# Tuning a minibinder against a Plasmodium thioredoxin-like protein

The target is a thioredoxin-like protein from Plasmodium.

Target sequence: MNAFLLLAIVFSFLGFCRSEHNGTPGGNPAQKHQVISNAQELITKIDAEPVKSQYVTYIYHSSICSYCTKVTDSIKGNQHVEIIDFHEDSNLEELVQTEKPIVVLMKNINKGSSIDRSIFFAELNEKGGKIQVPALEIHDFIMYESDEIIKFYKHLIEKVGGGEGDSEESQEE

Starting binder: SIDAVFDEVSGLFIEEYEKRAAKIGYNNPKAIKLKLKLGSKFKSFRKEAKKLKAKGEDAKIAKIMYDLIKELSKDVKALN

Structure prediction before any mutation:
Amino acid sequence: MNAFLLLAIVFSFLGFCRSEHNGTPGGNPAQKHQVISNAQELITKIDAEPVKSQYVTYIYHSSICSYCTKVTDSIKGNQHVEIIDFHEDSNLEELVQTEKPIVVLMKNINKGSSIDRSIFFAELNEKGGKIQVPALEIHDFIMYESDEIIKFYKHLIEKVGGGEGDSEESQEE
Amino acid sequence: SIDAVFDEVSGLFIEEYEKRAAKIGYNNPKAIKLKLKLGSKFKSFRKEAKKLKAKGEDAKIAKIMYDLIKELSKDVKALN
């Protein structure tokens, strides 16, 4: 094992942990997923589809990234949300058998097997055009920025809650 | 950058190769064959990526990298 290479891997994960500050993602122009810049745009696209009994989402995640933790903290423990570790060899049909209407599949880039991390790393780069966590994937959409991801999940939670549609901005309650 | 992304991805692959090769023995023919394949494939990718970068084909580089990593993941997982 090359100690220098191991250290470079760890520090690279820290370098990818960020909220977007200036809105310049530098995207990959030919990516097959559509990069969405804000929660309202994504909400509009998702709400244009028929209401589903379950929303399956992915988050590209690093456990040493405070912006990633901010996202998971905002939704963990919510009665409508199931958070599950995702692996490249996961059986998706088994994972989504939960009764909860929002499934959050965590694609970890800093924990788990090195193969999983390598695949998720290359996958995010190809789909979103940059390596930045946290990143939300739903359908063919990629959205960066922890605050936008949190706004999107707040909307989904209100949507599946049925009687909780009075969103009072981005409230923590 | 594409170069930084590939350095990270290839490093993770080498890490997993080393873990598995240590278990079965570095002199195992399967481990030797896979090490040579990884070296050859990474070298070929870097050459192709450099050429495509000069043409501004960053999206194609990203796709080739992802496809290569998916292909090689099967080989490394089979090293047991």

All structures here are computed, so every effect on binding is a prediction rather than a measurement.

## Helix 1 and the scaffold beside it

With asparagine in place of Asp7 and tyrosine in place of Glu8, the binder is predicted to grip more tightly than the starting design, our initial baseline. Glu8 hydrogen-bonds to the target's Ser12 and rests against its Phe121. Tyr8 keeps Phe121, reaches target Ile9 and hydrogen-bonds to the backbone of target Ile109, so a ring with a polar tip seems to suit this largely hydrophobic spot. Asn7 only grazes target Leu5. Both mutations carry forward.

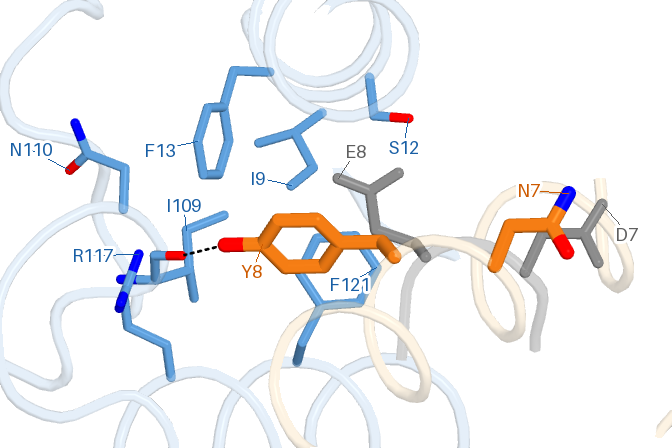
Tyrosine in place of Glu8 and asparagine in place of Asp7 (old side chains gray, new orange), with target residues including Ile9, Ser12, Ile109 and Phe121 in blue. Only one of the repeated predictions is pictured each time, with dashes for its possible hydrogen bonds; some don't hold up in repeat predictions, and the text doesn't count them.

Computed binding with alanine in place of Ser44 resembles the baseline's. Neither side chain makes lasting contact with the target from this site on helix 2, and Ser44 stays.

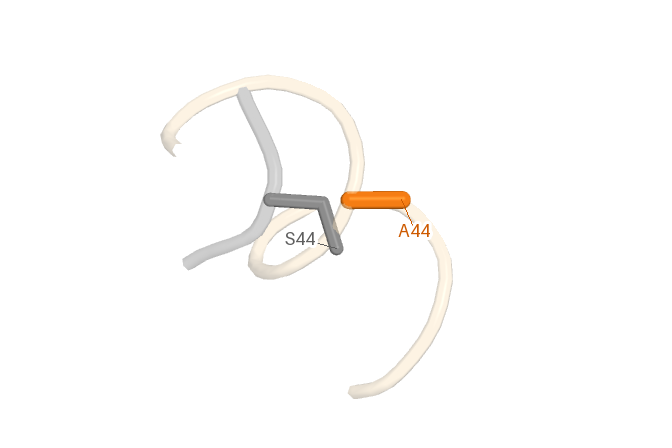
Alanine in place of Ser44, with no target residue near enough to draw.

The binder with leucine in place of Tyr8 and tyrosine in place of Leu12 is predicted to fall far short of the baseline. It has no reliable bound arrangement, leaving only the old contacts as clues. Leucine cannot make Tyr8's hydrogen bond, and tyrosine may be too bulky where Leu12 nestles against target Ser114, Arg117 and Ser118. Neither is kept.

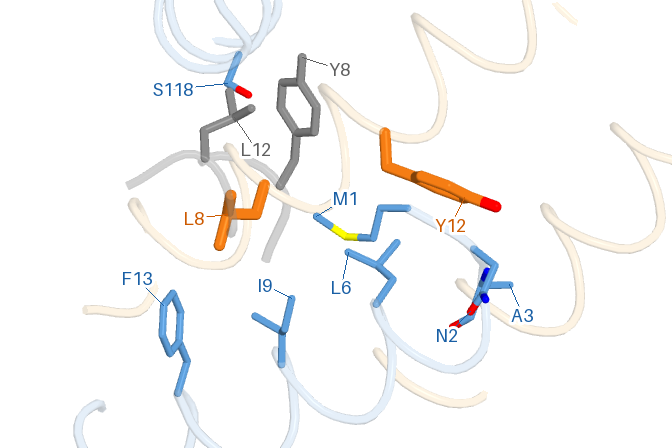
Leucine in place of Tyr8 and tyrosine in place of Leu12, with target residues including Ile9, Phe13 and Ser118.

With leucine in place of Ala4 and proline in place of Val9, the target is expected to be bound better than by the baseline. Leu4 finds no steady partner, while Pro9 sits against target Ser118 and Phe121, as valine does. On helix 3, the binder's Met65 picks up target Ala122 and Asn125, and its Val5 lets go of Asn125. Proline often bends a helix, so it may subtly reseat the binder. Both mutations join the baseline.

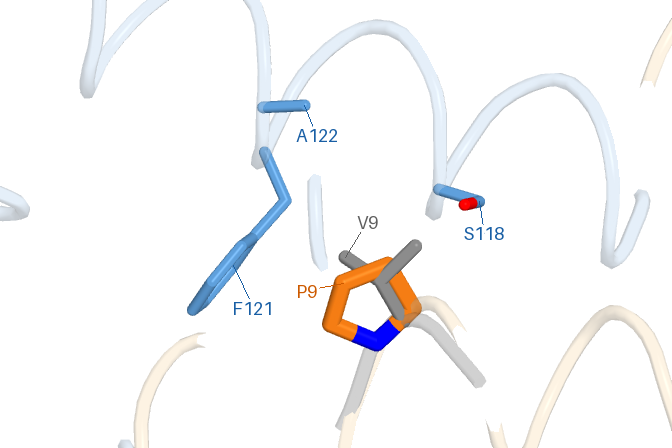
Proline in place of Val9, with target Ser118, Phe121 and Ala122.

## Along the contact face of helix 1

Taken alone, phenylalanine in place of Tyr8 is predicted to bind far less tightly than the baseline. Tyr8 lies against target Ile9, Phe13 and Phe121 while bonding to the Ile109 backbone. Phenylalanine lacks only the hydroxyl, yet the variant cannot be placed on the target with confidence. That suggests the hydrogen bond anchors the ring, and tyrosine stays.

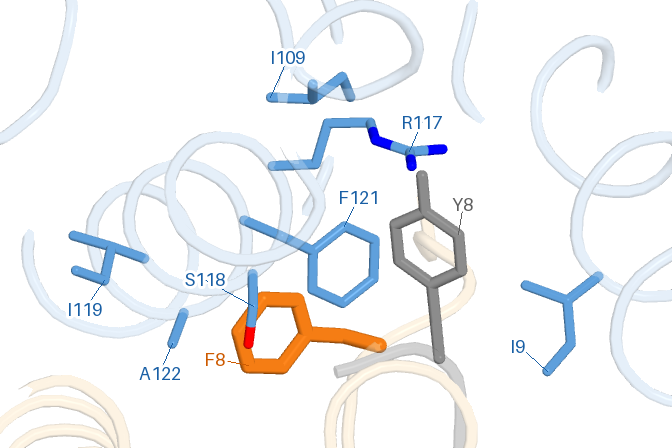
Phenylalanine in place of Tyr8, overlaid on the baseline's pose, with target residues including Ile9, Ile109 and Phe121.

Modelled binding with lysine in place of Tyr8 and threonine in place of Pro9 trails the baseline by a wide margin. Lys8 retains target Phe121 but loses Ile9, Phe13 and the Ile109 bond, while Thr9 trades target Ser118 for Ala122. The binder's Met65 also disengages. Gains elsewhere, including a hydrogen bond from binder Glu15 to target Ser114, apparently cannot compensate, and the pair is dropped.

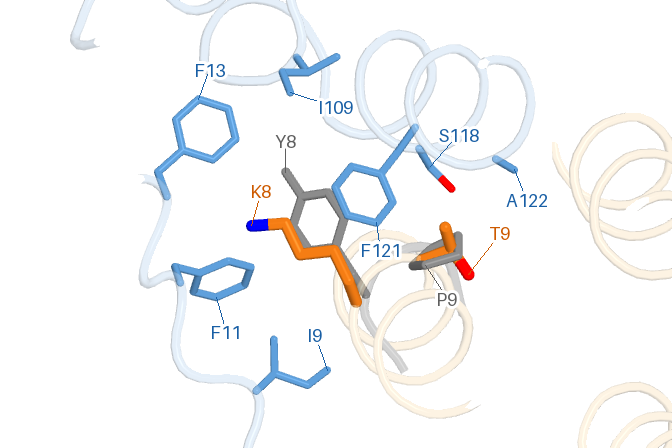
Lysine in place of Tyr8 and threonine in place of Pro9, with target residues including Ile109, Ser118, Phe121 and Ala122.

The binder with glutamate in place of Phe13 and glutamine in place of Glu15 greatly underperforms the baseline in the predictions. No convincing complex forms. Phe13 leans on target Ser118, where a partly buried charge could be costly, whereas Glu15 only brushes target Met1 and Ser114. Either mutation could be responsible, and neither stays.

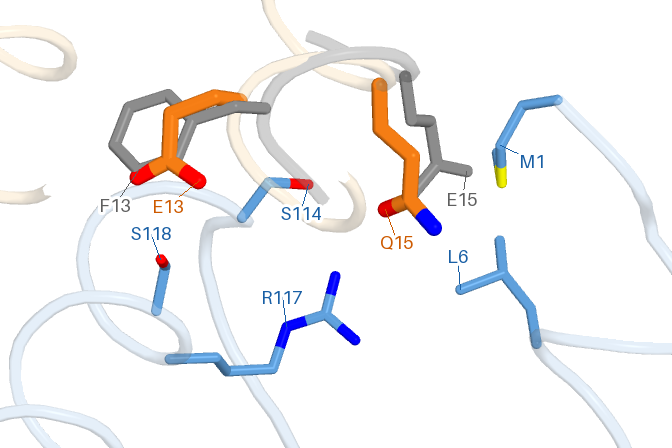
Glutamate in place of Phe13 and glutamine in place of Glu15, overlaid on the baseline's pose, with target residues including Ser114, Arg117 and Ser118.

With aspartate back in place of Asn7, the target is expected to be bound about as well as by the baseline. Only glancing contacts with target Leu5 and Ile9 disappear, which points to Tyr8 as the source of the first variant's gain. The baseline keeps Asn7.

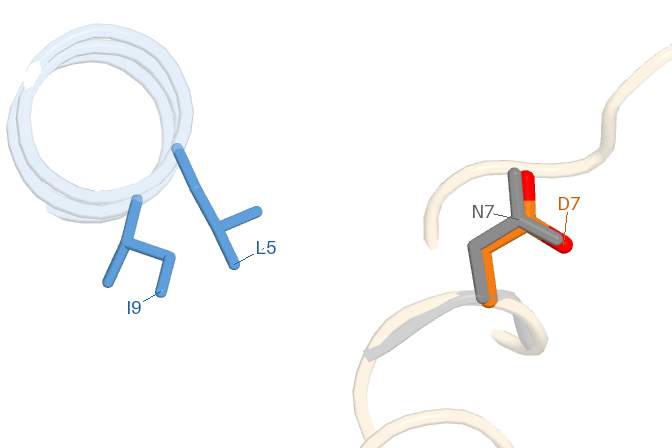
Aspartate in place of Asn7, with target Leu5 and Ile9.

## The rim of the interface

Taken together, methionine in place of Tyr8 and leucine in place of Lys77 are predicted to leave binding far weaker than the baseline's. The binder's placement becomes uncertain. Methionine lacks the ring and hydroxyl of Tyr8, and leucine cannot replace the salt bridge from Lys77, on helix 3, to target Glu88. These losses cannot be weighed separately, and both mutations are dropped.

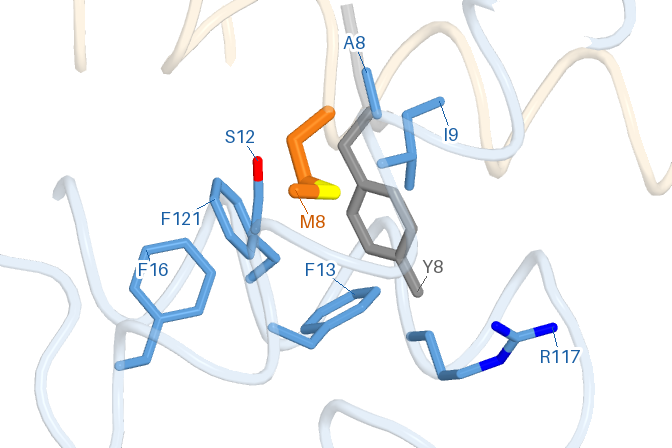
Methionine in place of Tyr8, with target residues including Ile9, Phe13 and Phe121.

Computed binding with methionine in place of Glu15 and histidine in place of Ala62 trails the baseline. Met15 loses glutamate's light touch on target Met1 and Ser114. His62 keeps alanine's partners, target Asn125 and Glu126, and adds Gly129. The contacts do not clearly explain the decline, and the baseline stands.

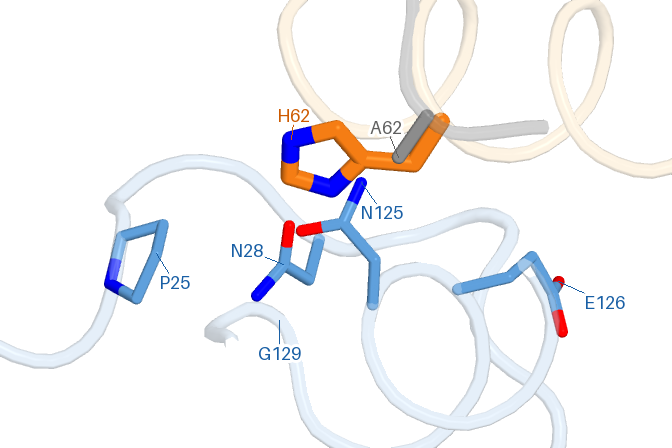
Histidine in place of Ala62, with target residues including Asn125, Glu126 and Gly129.

The binder with alanine back in place of Leu4 is predicted to outbind the baseline. Neither residue holds a steady target contact, so the interface offers no explanation. The reversal does indicate that Pro9 supplies the gain seen when it arrives with Leu4. Ala4 carries forward.

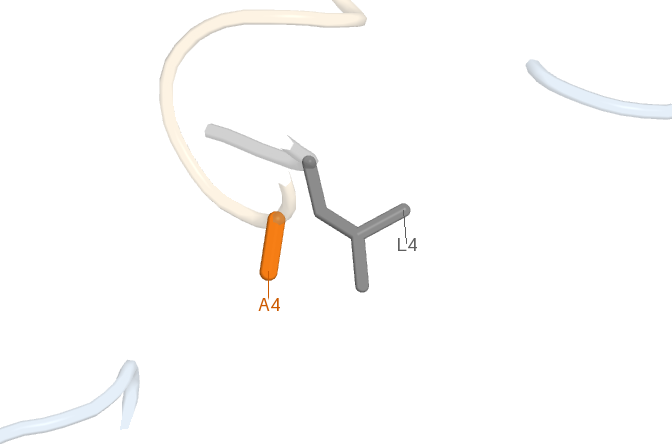
Alanine in place of Leu4, with no target residue near enough to draw.

## Where helices 1 and 3 meet the target's helix

With asparagine in place of Gly11 and valine in place of Phe13, the target is expected to be bound better than by the baseline. Both positions actually touch less: Asn11 loses a faint contact with target Leu5, and Val13 only skims target Ser118. On helix 3, however, Ser73 gains target Ile115, and Lys77 settles against target Glu88. Less bulk at position 13 might let that helix sit closer, though neither mutation is tested alone. Both are kept.

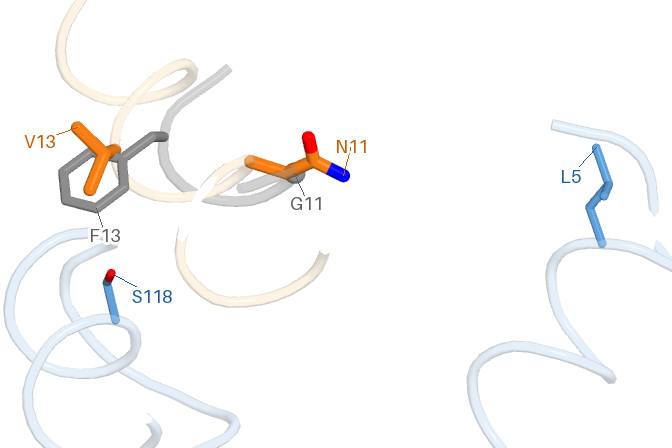
Valine in place of Phe13 and asparagine in place of Gly11, with target Leu5 and Ser118.

A variant with tyrosine in place of Val13 and methionine in place of Tyr66 is predicted to bind far less tightly than the baseline. It finds no dependable docking position. Tyr66 spreads across target Ala122, Glu123 and Glu126 and hydrogen-bonds to Glu123, a role methionine is unlikely to fill. Tyr13 may also contribute, and neither is retained.

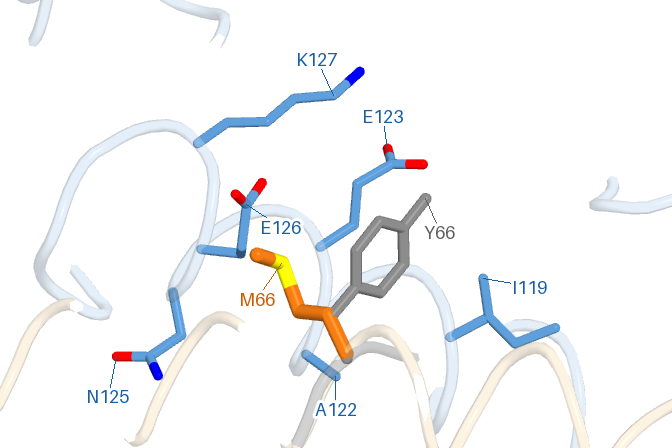
Methionine in place of Tyr66, overlaid on the baseline's pose, with target residues including Ala122, Glu123 and Glu126.

Modelled binding with glutamate in place of Leu12 and aspartate in place of Glu15 falls far behind the baseline. The complex is too uncertain to read. Glu12 would put a charge into leucine's snug site by target Ser114, Arg117 and Ser118. In the current baseline, Glu15 hydrogen-bonds to Ser114 and forms a salt bridge with Arg117, partners the shorter aspartate may not reach. The pair is discarded.

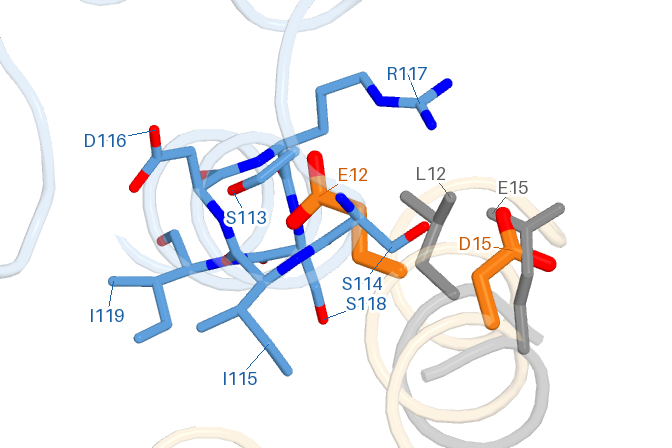
Glutamate in place of Leu12 and aspartate in place of Glu15, overlaid on the baseline's pose, with target residues including Ser114, Arg117 and Ser118.

The binder with asparagine in place of Val13 and tryptophan in place of Ile69 is predicted to underperform the baseline badly. It too lacks a credible bound structure. Ile69 fits against target Ser118, Ile119 and Ala122, where tryptophan is plausibly too large, though the polar Asn13 could share the blame. Neither is adopted.

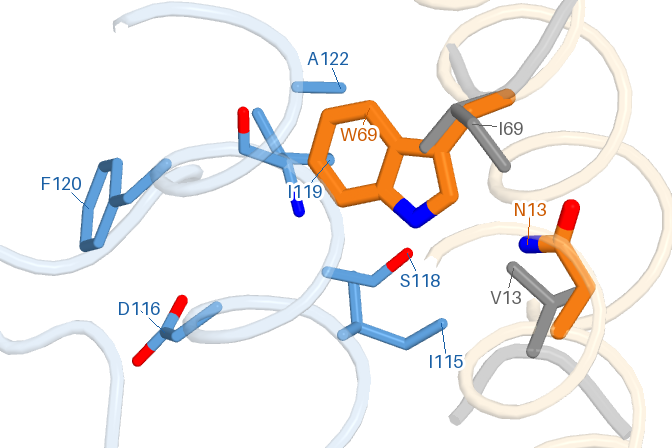
Tryptophan in place of Ile69 and asparagine in place of Val13, overlaid on the baseline's pose, with target residues including Ser118, Ile119 and Ala122.

## The whole interface

The best design differs from the start at Asn7, Tyr8, Pro9, Asn11 and Val13, and is predicted to bind far better.

Final binder: SIDAVFNYPSNLVIEEYEKRAAKIGYNNPKAIKLKLKLGSKFKSFRKEAKKLKAKGEDAKIAKIMYDLIKELSKDVKALN

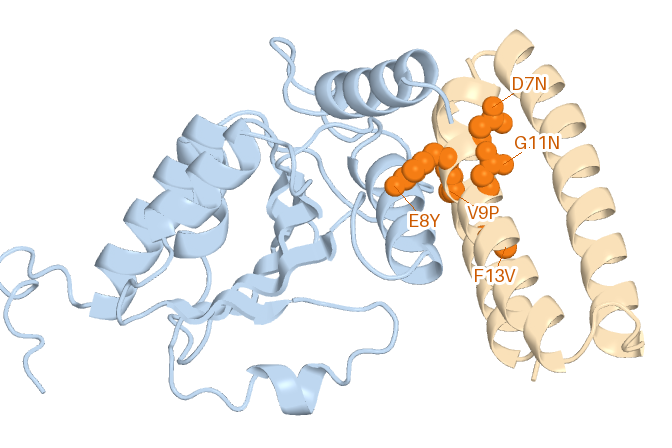
The final complex, with the target pale blue, the binder pale orange and side chains that differ from the start as orange spheres.

The predictions favor a binder that lays helices 1 and 3 along the target's helical stretch from Ser114 to Glu126. The clearest preference is tyrosine at binder position 8, with its ring against target Phe13 and Phe121 and its hydroxyl at the Ile109 backbone. Proline is favored over valine at position 9.

The other preferences rest on contacts and paired mutations, so they are less certain. Helix 1 does well with hydrophobic Leu12, compact Val13 alongside Asn11, and a Glu15 long enough to reach target Arg117. On helix 3, small Ala62 and nonpolar Met65 and Ile69 supply packing, Tyr66 bonds to target Glu123, and Lys77 pairs with target Glu88. The predictions argue against removing those polar links, adding negative charge at binder positions 12 or 13, and crowding positions 12 or 69 with large rings.